This is a nanobody (a single-domain antibody) posed against the OmpA-like domain-containing protein of Phyllobacterium brassicacearum. Domains of this family are best known for holding on to the bacterial cell wall.

Target: MSLPGDVLFAFDSDAVSKNAEPALEKITRFIASVPAGVVVVEGHTDSVGTQAYNHDLSRRRARSVAAWLTAHGVPEARLTERGKGEGEPVATNETEAGKATNRRVDFIVPK

Starting binder: QVQLQESGGGLVQPGGSLRLSCAASGTTVEDAYMGWYRQAPGKERELVASIISAENIKYAESVEGRFTISRDNVKNTLYLQMNSLKPEDTAMYYCRDLYYKSWGQGTQVTVSS

Computed backbone of the complex, before any changes:
């Protein structure tokens, strides 16, 4: 399950946007419906910027989302976070639409 | 480095009140996602209250209506006002910065006749 970075964060920010809160409430319910185990909160960027910058931004973004979920009742034992920067695209980085798709946070459920 | 120091715990009779304080440094409580946890003997730590903003505050069902989380941004301090205390509220209470994952050392609350 994924949420668009442009919904979650203001431009060039790791602070969770107020507009993202309804979508994150759905993620809280989704995690509650998943069997016991760790859900990975994984940050991703497009290819704009350095690899080092994008790894750091994606890590900070994933941590902010995990902290938001914890504040809303998700047990910390259910969460881990990591950043992948630009290294795992799911669409082309050659178009604005593809870049927007790559700017995301994934929620990876246990098997 | 985020440092958190709890105070205000103690022994209180059922129905009594206490206010816990958490003095913070290395983080700004106004901007932080903060929470109060408690751990009763033999139990896991549980989140009892959290604050993201003045408009985004959550409570565990067991304490809703009795506990109030708040903050003083000038003193950089988080509070937990605990009213109508019950013996089941007996626990070590911890303050936490949820982003930096920092814990305080805790303050003991004991509710007993």
């Amino acid at each position: 399950m994924s949420l668009p970075g442009d919904v979650l964060f203001a431009f060039d920010s790791d602070a969770v946007s107020k507009n993202a809160e309804p979508a994150l409430e759905k993620i809280t319910r989704f995690i509650a419906s998943v069997p016991a185990g760790v859900v990975v909160v994984e940050g991703h960027t497009d290819s704009v910027g350095t690899q080092a910058y994008n790894h750091d931004l994606s890590r900070r973004r994933a941590r902010s989302v995990a902290a938001w979920l914890t504040a809303h009742g998700v047990p910390e034992a259910r969460l881990t976070e990591r950043g992948k920067g630009e290294g795992e695209p799911v669409a082309t980085n050659e178009t604005e639409a593809g870049k927007a798709t790559n700017r995301r946070v994934d929620f990876i459920v246990p098997k | 480095q985020v440092q958190l120091q709890e105070s205000g715990g103690g022994l209180v009779q059922p129905g009594g009140s206490l206010r816990l304080s958490c003095a913070a440094s290395g983080t700004t409580v106004e901007d932080a996602y903060m929470g109060w946890y408690r751990q009763a003997p033999g139990k896991e730590r549980e989140l009892v209250a959290s604050i993201i903003s003045a408009e985004n505050i959550k409570y565990a069902e067991s304490v809703e209506g009795r506990f109030t989380i708040s903050r003083d941004n000038v003193k950089n301090t988080l509070y937990l006002q605990m009213n109508s205390l019950k013996p089941e509220d007996t626990a070590m209470y911890y303050c936490r910065d949820l982003y930096y994952k920092s814990w305080g050392q805790g303050t003991q609350v004991t509710v007993s006749s």

Residues are numbered sequentially along each chain as shown, not by an antibody scheme. Both the structures and the verdicts on binding are computed, the verdicts being read from predicted complexes; nothing here is measured.

The site lies mostly on target helices, with K18 and E21 on one side and R60, R63, S64, A67, W68, T70, A71, H72 and E76 forming the rest. The strand residue E81 and the loop residues D14 and G73 complete it. It is a greasy patch around A67, W68 and A71, ringed by charge. In the starting model the binder's Y33 (CDR1) lies against W68 and A67. From CDR2, I52 covers W68 and A71, S50 meets A71, E55 pairs with K18, N56 hydrogen-bonds to E21 and H72, and K58 rests on H72. From CDR3, R96 pairs with E76, K101 with E81, L98 covers T70 and A71, and Y99 sits on R63 and S64.

Trial 1. The binder's S50, in CDR2, hydrogen-bonds through its side chain to the backbone of the target's A71 and also touches that alanine. Rank S50Y against the working design: which binds the target more strongly?

Prediction: The working design, by a wide margin; it stays as it is. The model cannot place Y50 reliably. A likely reason is size: a bulky ring replaces a very small side chain at a close contact.

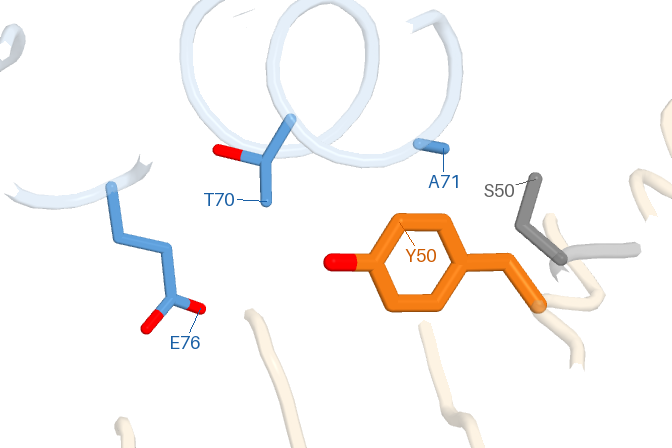
Close-up of S50Y, with the old side chain in gray, the new one in orange and the target's T70, A71 and E76 in blue. Dashes in these pictures mark polar contacts in a single prediction; the text follows the consensus of the predictions, so the two can differ.

Trial 2. The binder's Y33, in CDR1, lies against the target's A67 and W68. How does Y33I look for binding?

Prediction: Promising; binding improves, and I33 joins the working design. I33 keeps A67 but gives up W68, while the binder's L98 now reaches A67 as well. Perhaps a smaller, wholly greasy side chain suits this alanine surface better than a large ring with a polar hydroxyl.

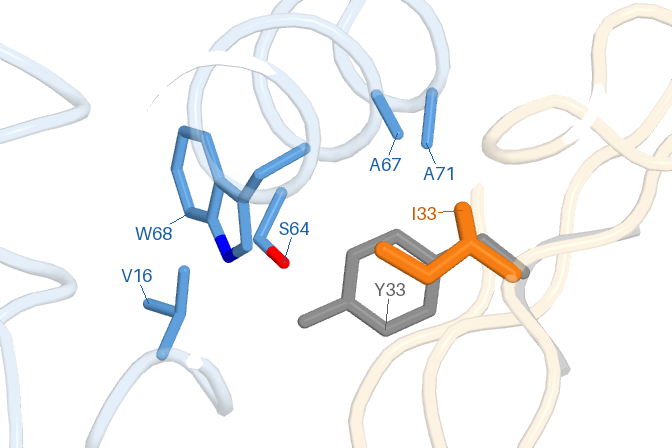
Close-up of Y33I beside the target's V16, S64, A67, W68 and A71.

Trial 3. Three substitutions come together: S50P, S53R and Y100M. S50 holds the A71 backbone, S53 (CDR2) only grazes the target's K18, and Y100 (CDR3) has no steady partner. Give me a call on the set: keep, cut, or indifferent?

Prediction: Cut; binding worsens greatly. P50 still touches A71, but its side chain cannot hydrogen-bond. R53 gains a salt bridge with the target's E21 and a backbone hydrogen bond to V16, and M100 makes only a light contact with R63. Elsewhere N56 loses E21, K58 loses H72 and L98 loses A67. The lost bond at position 50 may matter, but the trial cannot separate the three.

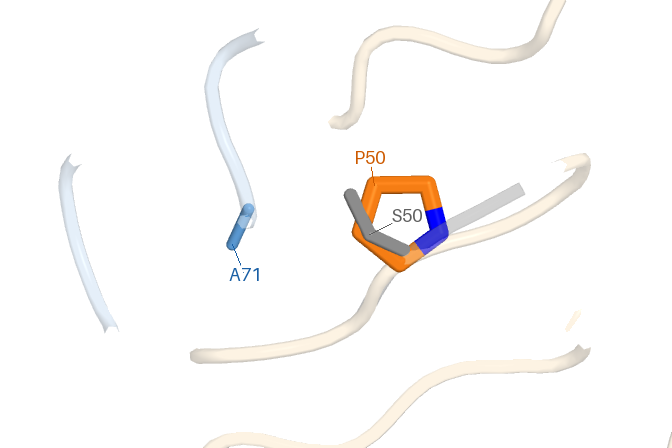
Close-up of S50P at the target's A71.

Trial 4. I33Y, E55D and N56D are made together. I33 covers the target's A67, E55 pairs with K18, and N56 hydrogen-bonds to E21 and H72. Rank the triple variant against the working design: which binds the target more strongly?

Prediction: The working design, which is retained. Y33 regains W68, D55 keeps the K18 salt bridge, and D56 keeps H72 but sets a negative charge near the target's E21. The binder's Y37 gains a hydrogen bond to E76, while L47 loses A71 and L98 loses A67. Like charges at E21 and the thinner greasy contact could both contribute; no single substitution can be blamed.

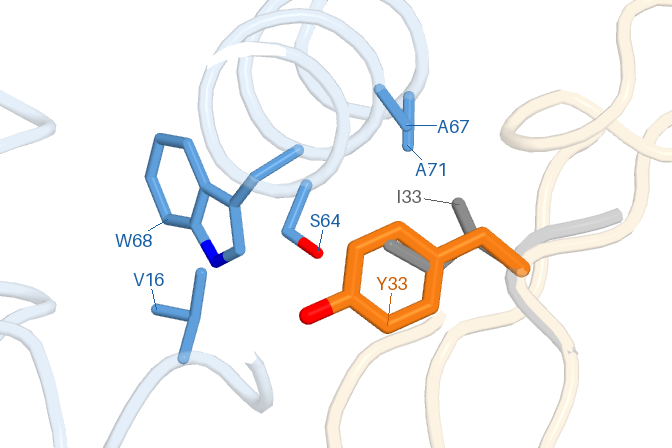
Close-up of I33Y beside the target's V16, S64, A67, W68 and A71.

Trial 5. The next set is I52V, R96K and L98V. I52 covers the target's W68 and A71, R96 pairs with E76, and L98 covers A67, T70 and A71. How does the set look for binding?

Prediction: Poor; binding deteriorates, and the working design is unchanged. K96 keeps the salt bridge with E76. V52 touches W68 and H72, V98 keeps A67 and T70, and contact with A71 is lost at 52, at 98 and from L47. Shorter side chains probably cover the patch less fully, though the share of each is unknown.

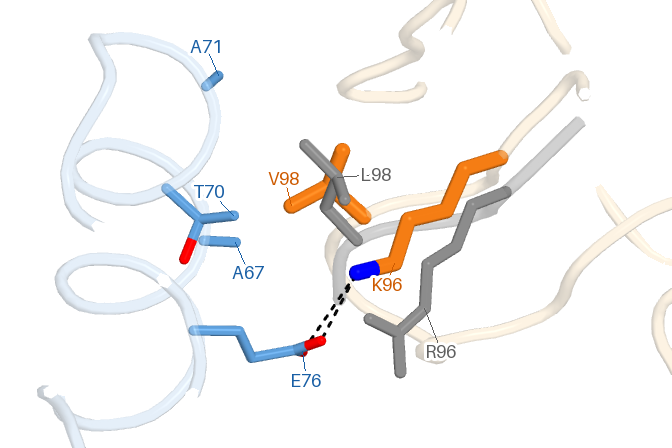
Close-up of L98V and R96K with the target's A67, T70, A71 and E76.

Trial 6. I52N changes position 52 alone, where the CDR2 isoleucine rests on the target's W68 and A71. Give me a call on I52N: keep, cut, or indifferent?

Prediction: Cut; binding worsens greatly. N52 gains a hydrogen bond to the target's E21 but leaves both greasy partners. A polar amide is probably a poor trade on this surface.

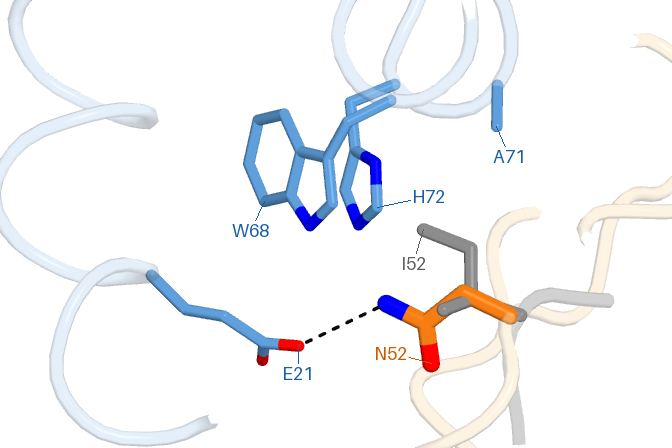
Close-up of I52N with the target's E21, W68, A71 and H72.

Trial 7. I52L, E55D and R96N are combined. They replace the side chain on the target's W68 and A71, the partner of K18 and the partner of E76. Rank the triple variant against the working design: which binds the target more strongly?

Prediction: The working design, by a wide margin, so it carries on. None of the three new residues is placed reliably. Asparagine has no charge with which to answer E76, which may be part of the cause, but the three effects cannot be untangled.

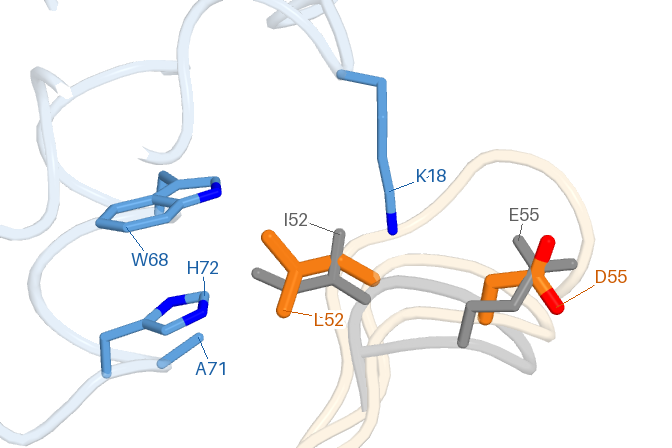
Close-up of I52L and E55D with the target's K18, W68, A71 and H72.

Trial 8. The set is S50Q, L98V and Y100R. S50 holds the A71 backbone, L98 covers A67, T70 and A71, and Y100 has no steady partner on the target. How does the set look for binding?

Prediction: Poor; binding deteriorates severely, and the set is dropped. The model settles on no dependable position for any of the three. Glutamine is much larger than serine, so crowding at position 50 is one possibility, unproven in this mixture.

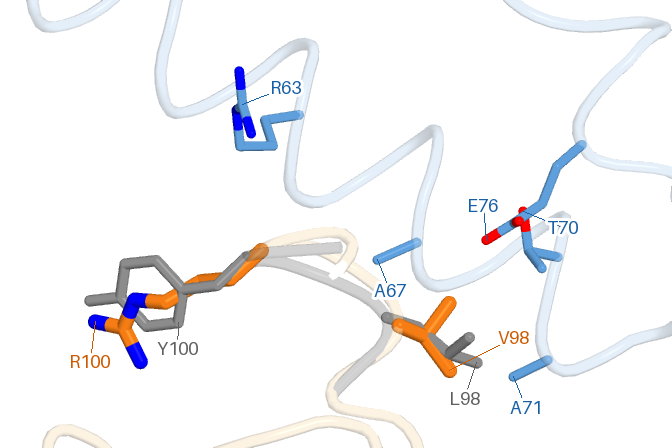
Close-up of L98V and Y100R, the variant laid onto the earlier design's pose, with the target's R63, A67, T70, A71 and E76.

Trial 9. N56D is tried by itself. The binder's N56 hydrogen-bonds to the target's E21 and H72. Give me a call on N56D: keep, cut, or indifferent?

Prediction: Indifferent; binding is about flat, and the working design keeps N56. D56 holds H72 but brings its negative charge close to E21. Y37 gains a hydrogen bond to E76, and L47 loses A71. Gains and losses may simply cancel. This also suggests that N56D alone does not account for the result of trial 4.

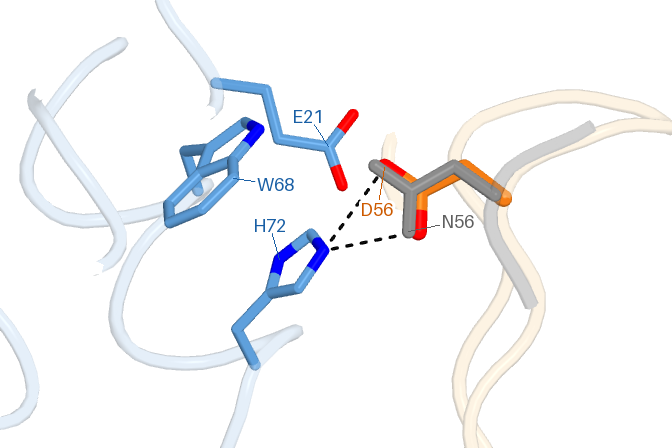
Close-up of N56D with the target's E21, W68 and H72.

Trial 10. The binder's E55, in CDR2, forms a salt bridge with the target's K18. Rank E55Y against the working design: which binds the target more strongly?

Prediction: The working design, which stands. Y55 finds no lasting partner on the target, although I52 now also touches H72. The likely reason is charge: tyrosine cannot replace the acid that answers K18.

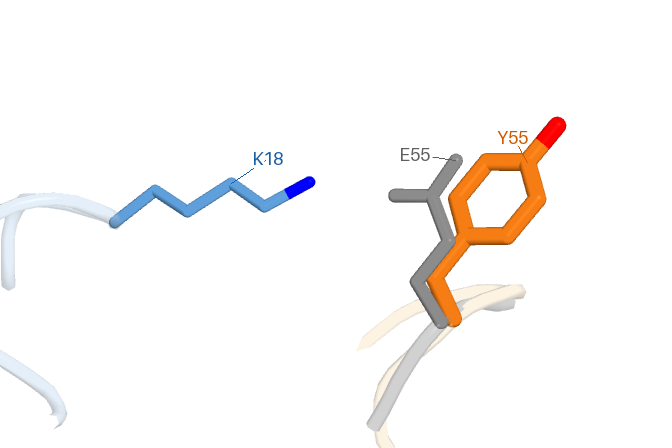
Close-up of E55Y at the target's K18.

Trial 11. I52V, part of the set in trial 5, is now made alone. I52 rests on the target's W68 and A71. How does I52V look for binding?

Prediction: Promising; binding improves, and V52 enters the working design. V52 keeps W68 but loses A71, so the contacts do not explain the gain. The result does suggest that the loss in trial 5 came from R96K, L98V or the combination, not from I52V by itself.

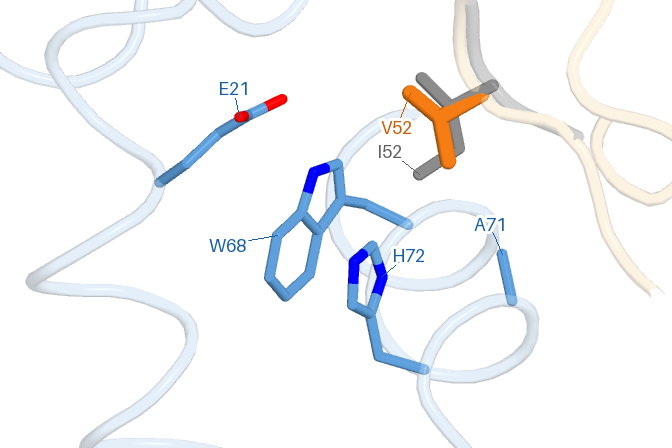
Close-up of I52V with the target's E21, W68, A71 and H72.

Trial 12. V52, now resting on the target's W68, is replaced in V52T. Give me a call on V52T: keep, cut, or indifferent?

Prediction: Cut; binding worsens greatly. T52 makes only glancing contact with W68, A71 and H72. N56 gains contact with H72, but E55 loses its salt bridge with K18. Threonine is close to valine in size, so its polar hydroxyl is the likelier problem.

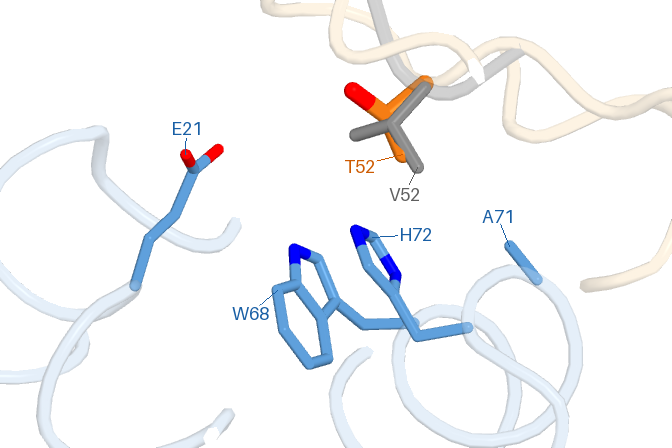
Close-up of V52T with the target's E21, W68, A71 and H72.

Trial 13. The binder's K101, near the end of CDR3, forms a salt bridge with the target's E81. Rank K101N against the working design: which binds the target more strongly?

Prediction: The working design, by a wide margin, and it is kept. N101 only brushes E76, and the link to E81 is gone. Asparagine is neutral and shorter, so it probably cannot satisfy this acidic edge.

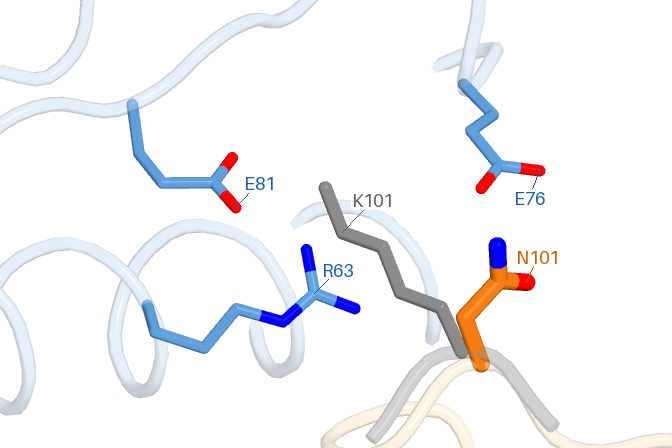
Close-up of K101N with the target's R63, E76 and E81.

Trial 14. V52M returns to the CDR2 position that rests on the target's W68. How does V52M look for binding?

Prediction: Poor; binding deteriorates severely, and V52 remains. Yet M52 touches W68, A71 and H72, more partners than valine has. The contacts do not explain the drop; the longer side chain may fit at a cost they do not show.

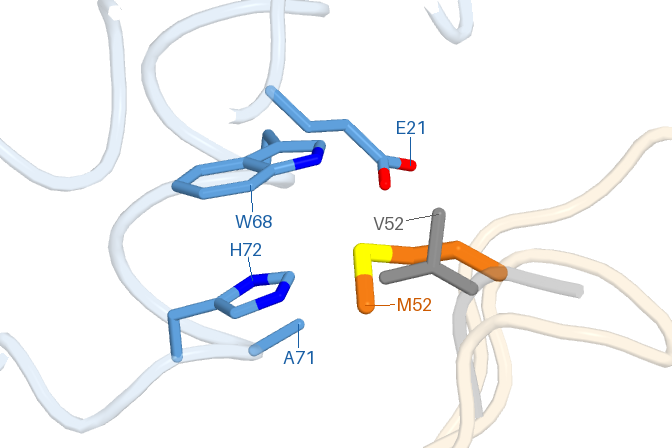
Close-up of V52M with the target's E21, W68, A71 and H72.

Trial 15. S50N, K58R and L98N come together. S50 holds the A71 backbone, K58 rests on the target's H72, and L98 covers A67, T70 and A71. Give me a call on the set: keep, cut, or indifferent?

Prediction: Cut; binding worsens greatly. All three new residues are left without a trustworthy placement. Putting a polar amide where L98 met a greasy surface is a plausible part of the harm, but the set does not isolate it.

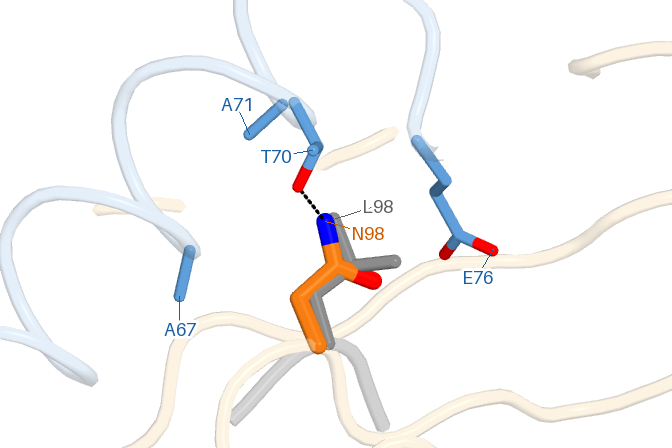
Close-up of L98N with the target's A67, T70 and A71, and E76 nearby.

Trial 16. The set is I33M, K58L and Y100S. I33 now covers the target's A67 and W68, K58 rests on H72, and Y100 has no steady partner. Rank the triple variant against the working design: which binds the target more strongly?

Prediction: The variant appears stronger, and all three substitutions are carried forward. M33 keeps A67 and W68 and adds S64, L58 stays on H72, and S100 lightly touches R63. The broader reach of methionine may help, but credit belongs to the set.

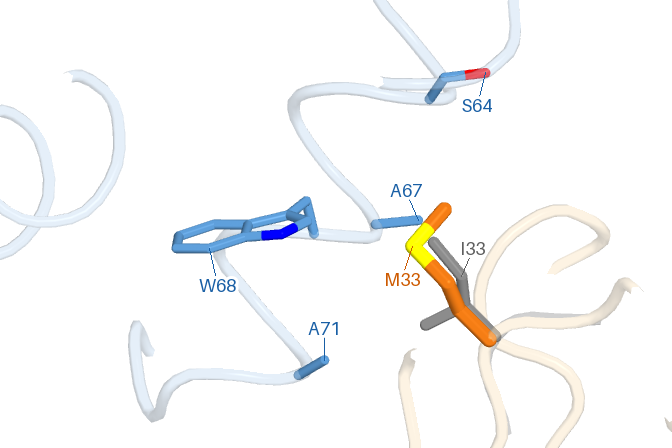
Close-up of I33M with the target's S64, A67, W68 and A71.

Trial 17. The binder's R96, in CDR3, forms a salt bridge with the target's E76. How does R96Y look for binding?

Prediction: Poor; binding deteriorates severely, and R96 stays. Y96 still meets E76, by a hydrogen bond and by direct packing. What it lacks is positive charge, the likely reason for the loss.

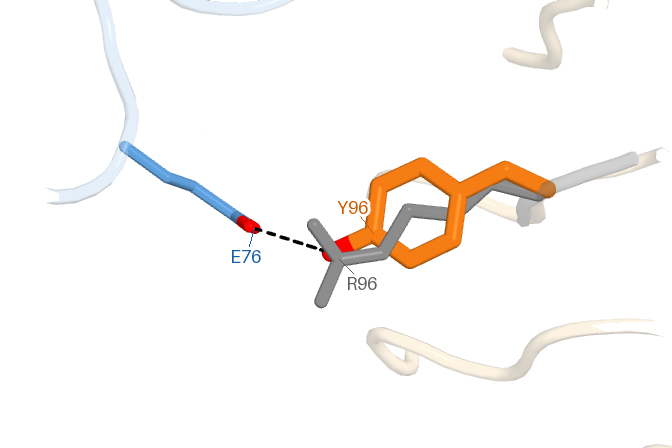
Close-up of R96Y at the target's E76.

Trial 18. N56I, L58I and Y99F are made together. N56 hydrogen-bonds to the target's E21 and H72, L58 rests on H72, and Y99 sits on R63 and S64. Give me a call on the set: keep, cut, or indifferent?

Prediction: Cut; binding worsens greatly, and the working design survives. None of the new side chains is positioned with any certainty. Isoleucine cannot make the hydrogen bonds of N56, which may contribute, but the three are not separated.

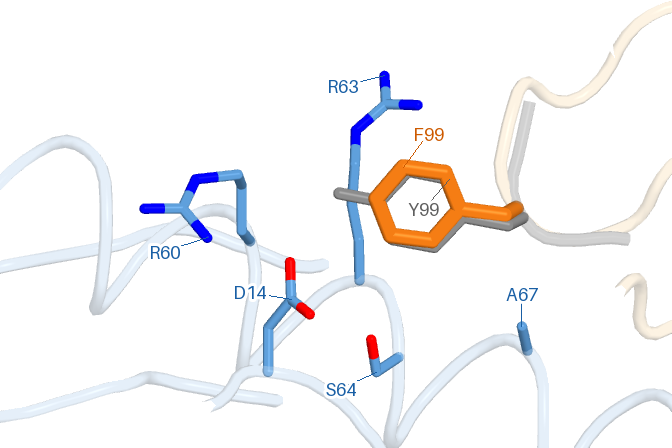
Close-up of Y99F with the target's D14, R60, R63, S64 and A67.

The best design overall is therefore the one from trial 16. It carries Y33M, I52V, K58L and Y100S relative to the start, and is predicted to bind far more strongly than the start.

Best design: QVQLQESGGGLVQPGGSLRLSCAASGTTVEDAMMGWYRQAPGKERELVASIVSAENILYAESVEGRFTISRDNVKNTLYLQMNSLKPEDTAMYYCRDLYSKSWGQGTQVTVSS

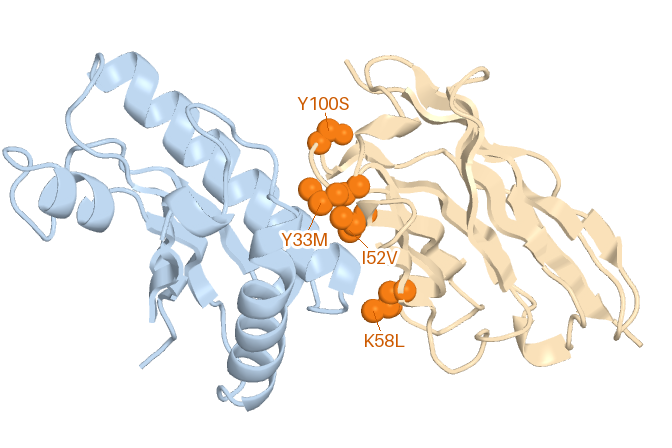
The whole final complex, with the target in pale blue, the binder in pale orange and the side chains that differ from the start as orange spheres.

What does this target want from a binder? The predictions favor greasy side chains over A67, W68 and A71, with charges matched around them. At position 33, isoleucine beats tyrosine, and methionine does well as part of a set. Position 52 is exacting: valine is favored over isoleucine, while asparagine, threonine and methionine each cost a great deal. Leucine at 98 covers A67, T70 and A71; valine and asparagine there appear only in losing sets, so the preference is likely but not isolated.

Position 50 favors a small serine that can bond to the A71 backbone. Tyrosine alone fares far worse, as do sets containing proline, glutamine or asparagine. At the charged rim, the predictions favor an acid at 55 for K18, arginine at 96 for E76 and lysine at 101 for E81. Neutral replacements tried alone at these positions all lose. At 56, asparagine and aspartate look equivalent. Leucine at 58 and serine at 100 arrived with M33, so their own worth is unknown, and Y99 is best left in place until phenylalanine is tested alone.

The things to avoid are polar groups at 52, bulk at 50, and the loss of a charge that answers one on the target. Counting contacts is not enough either: V52M gains them and is still predicted to bind far less well.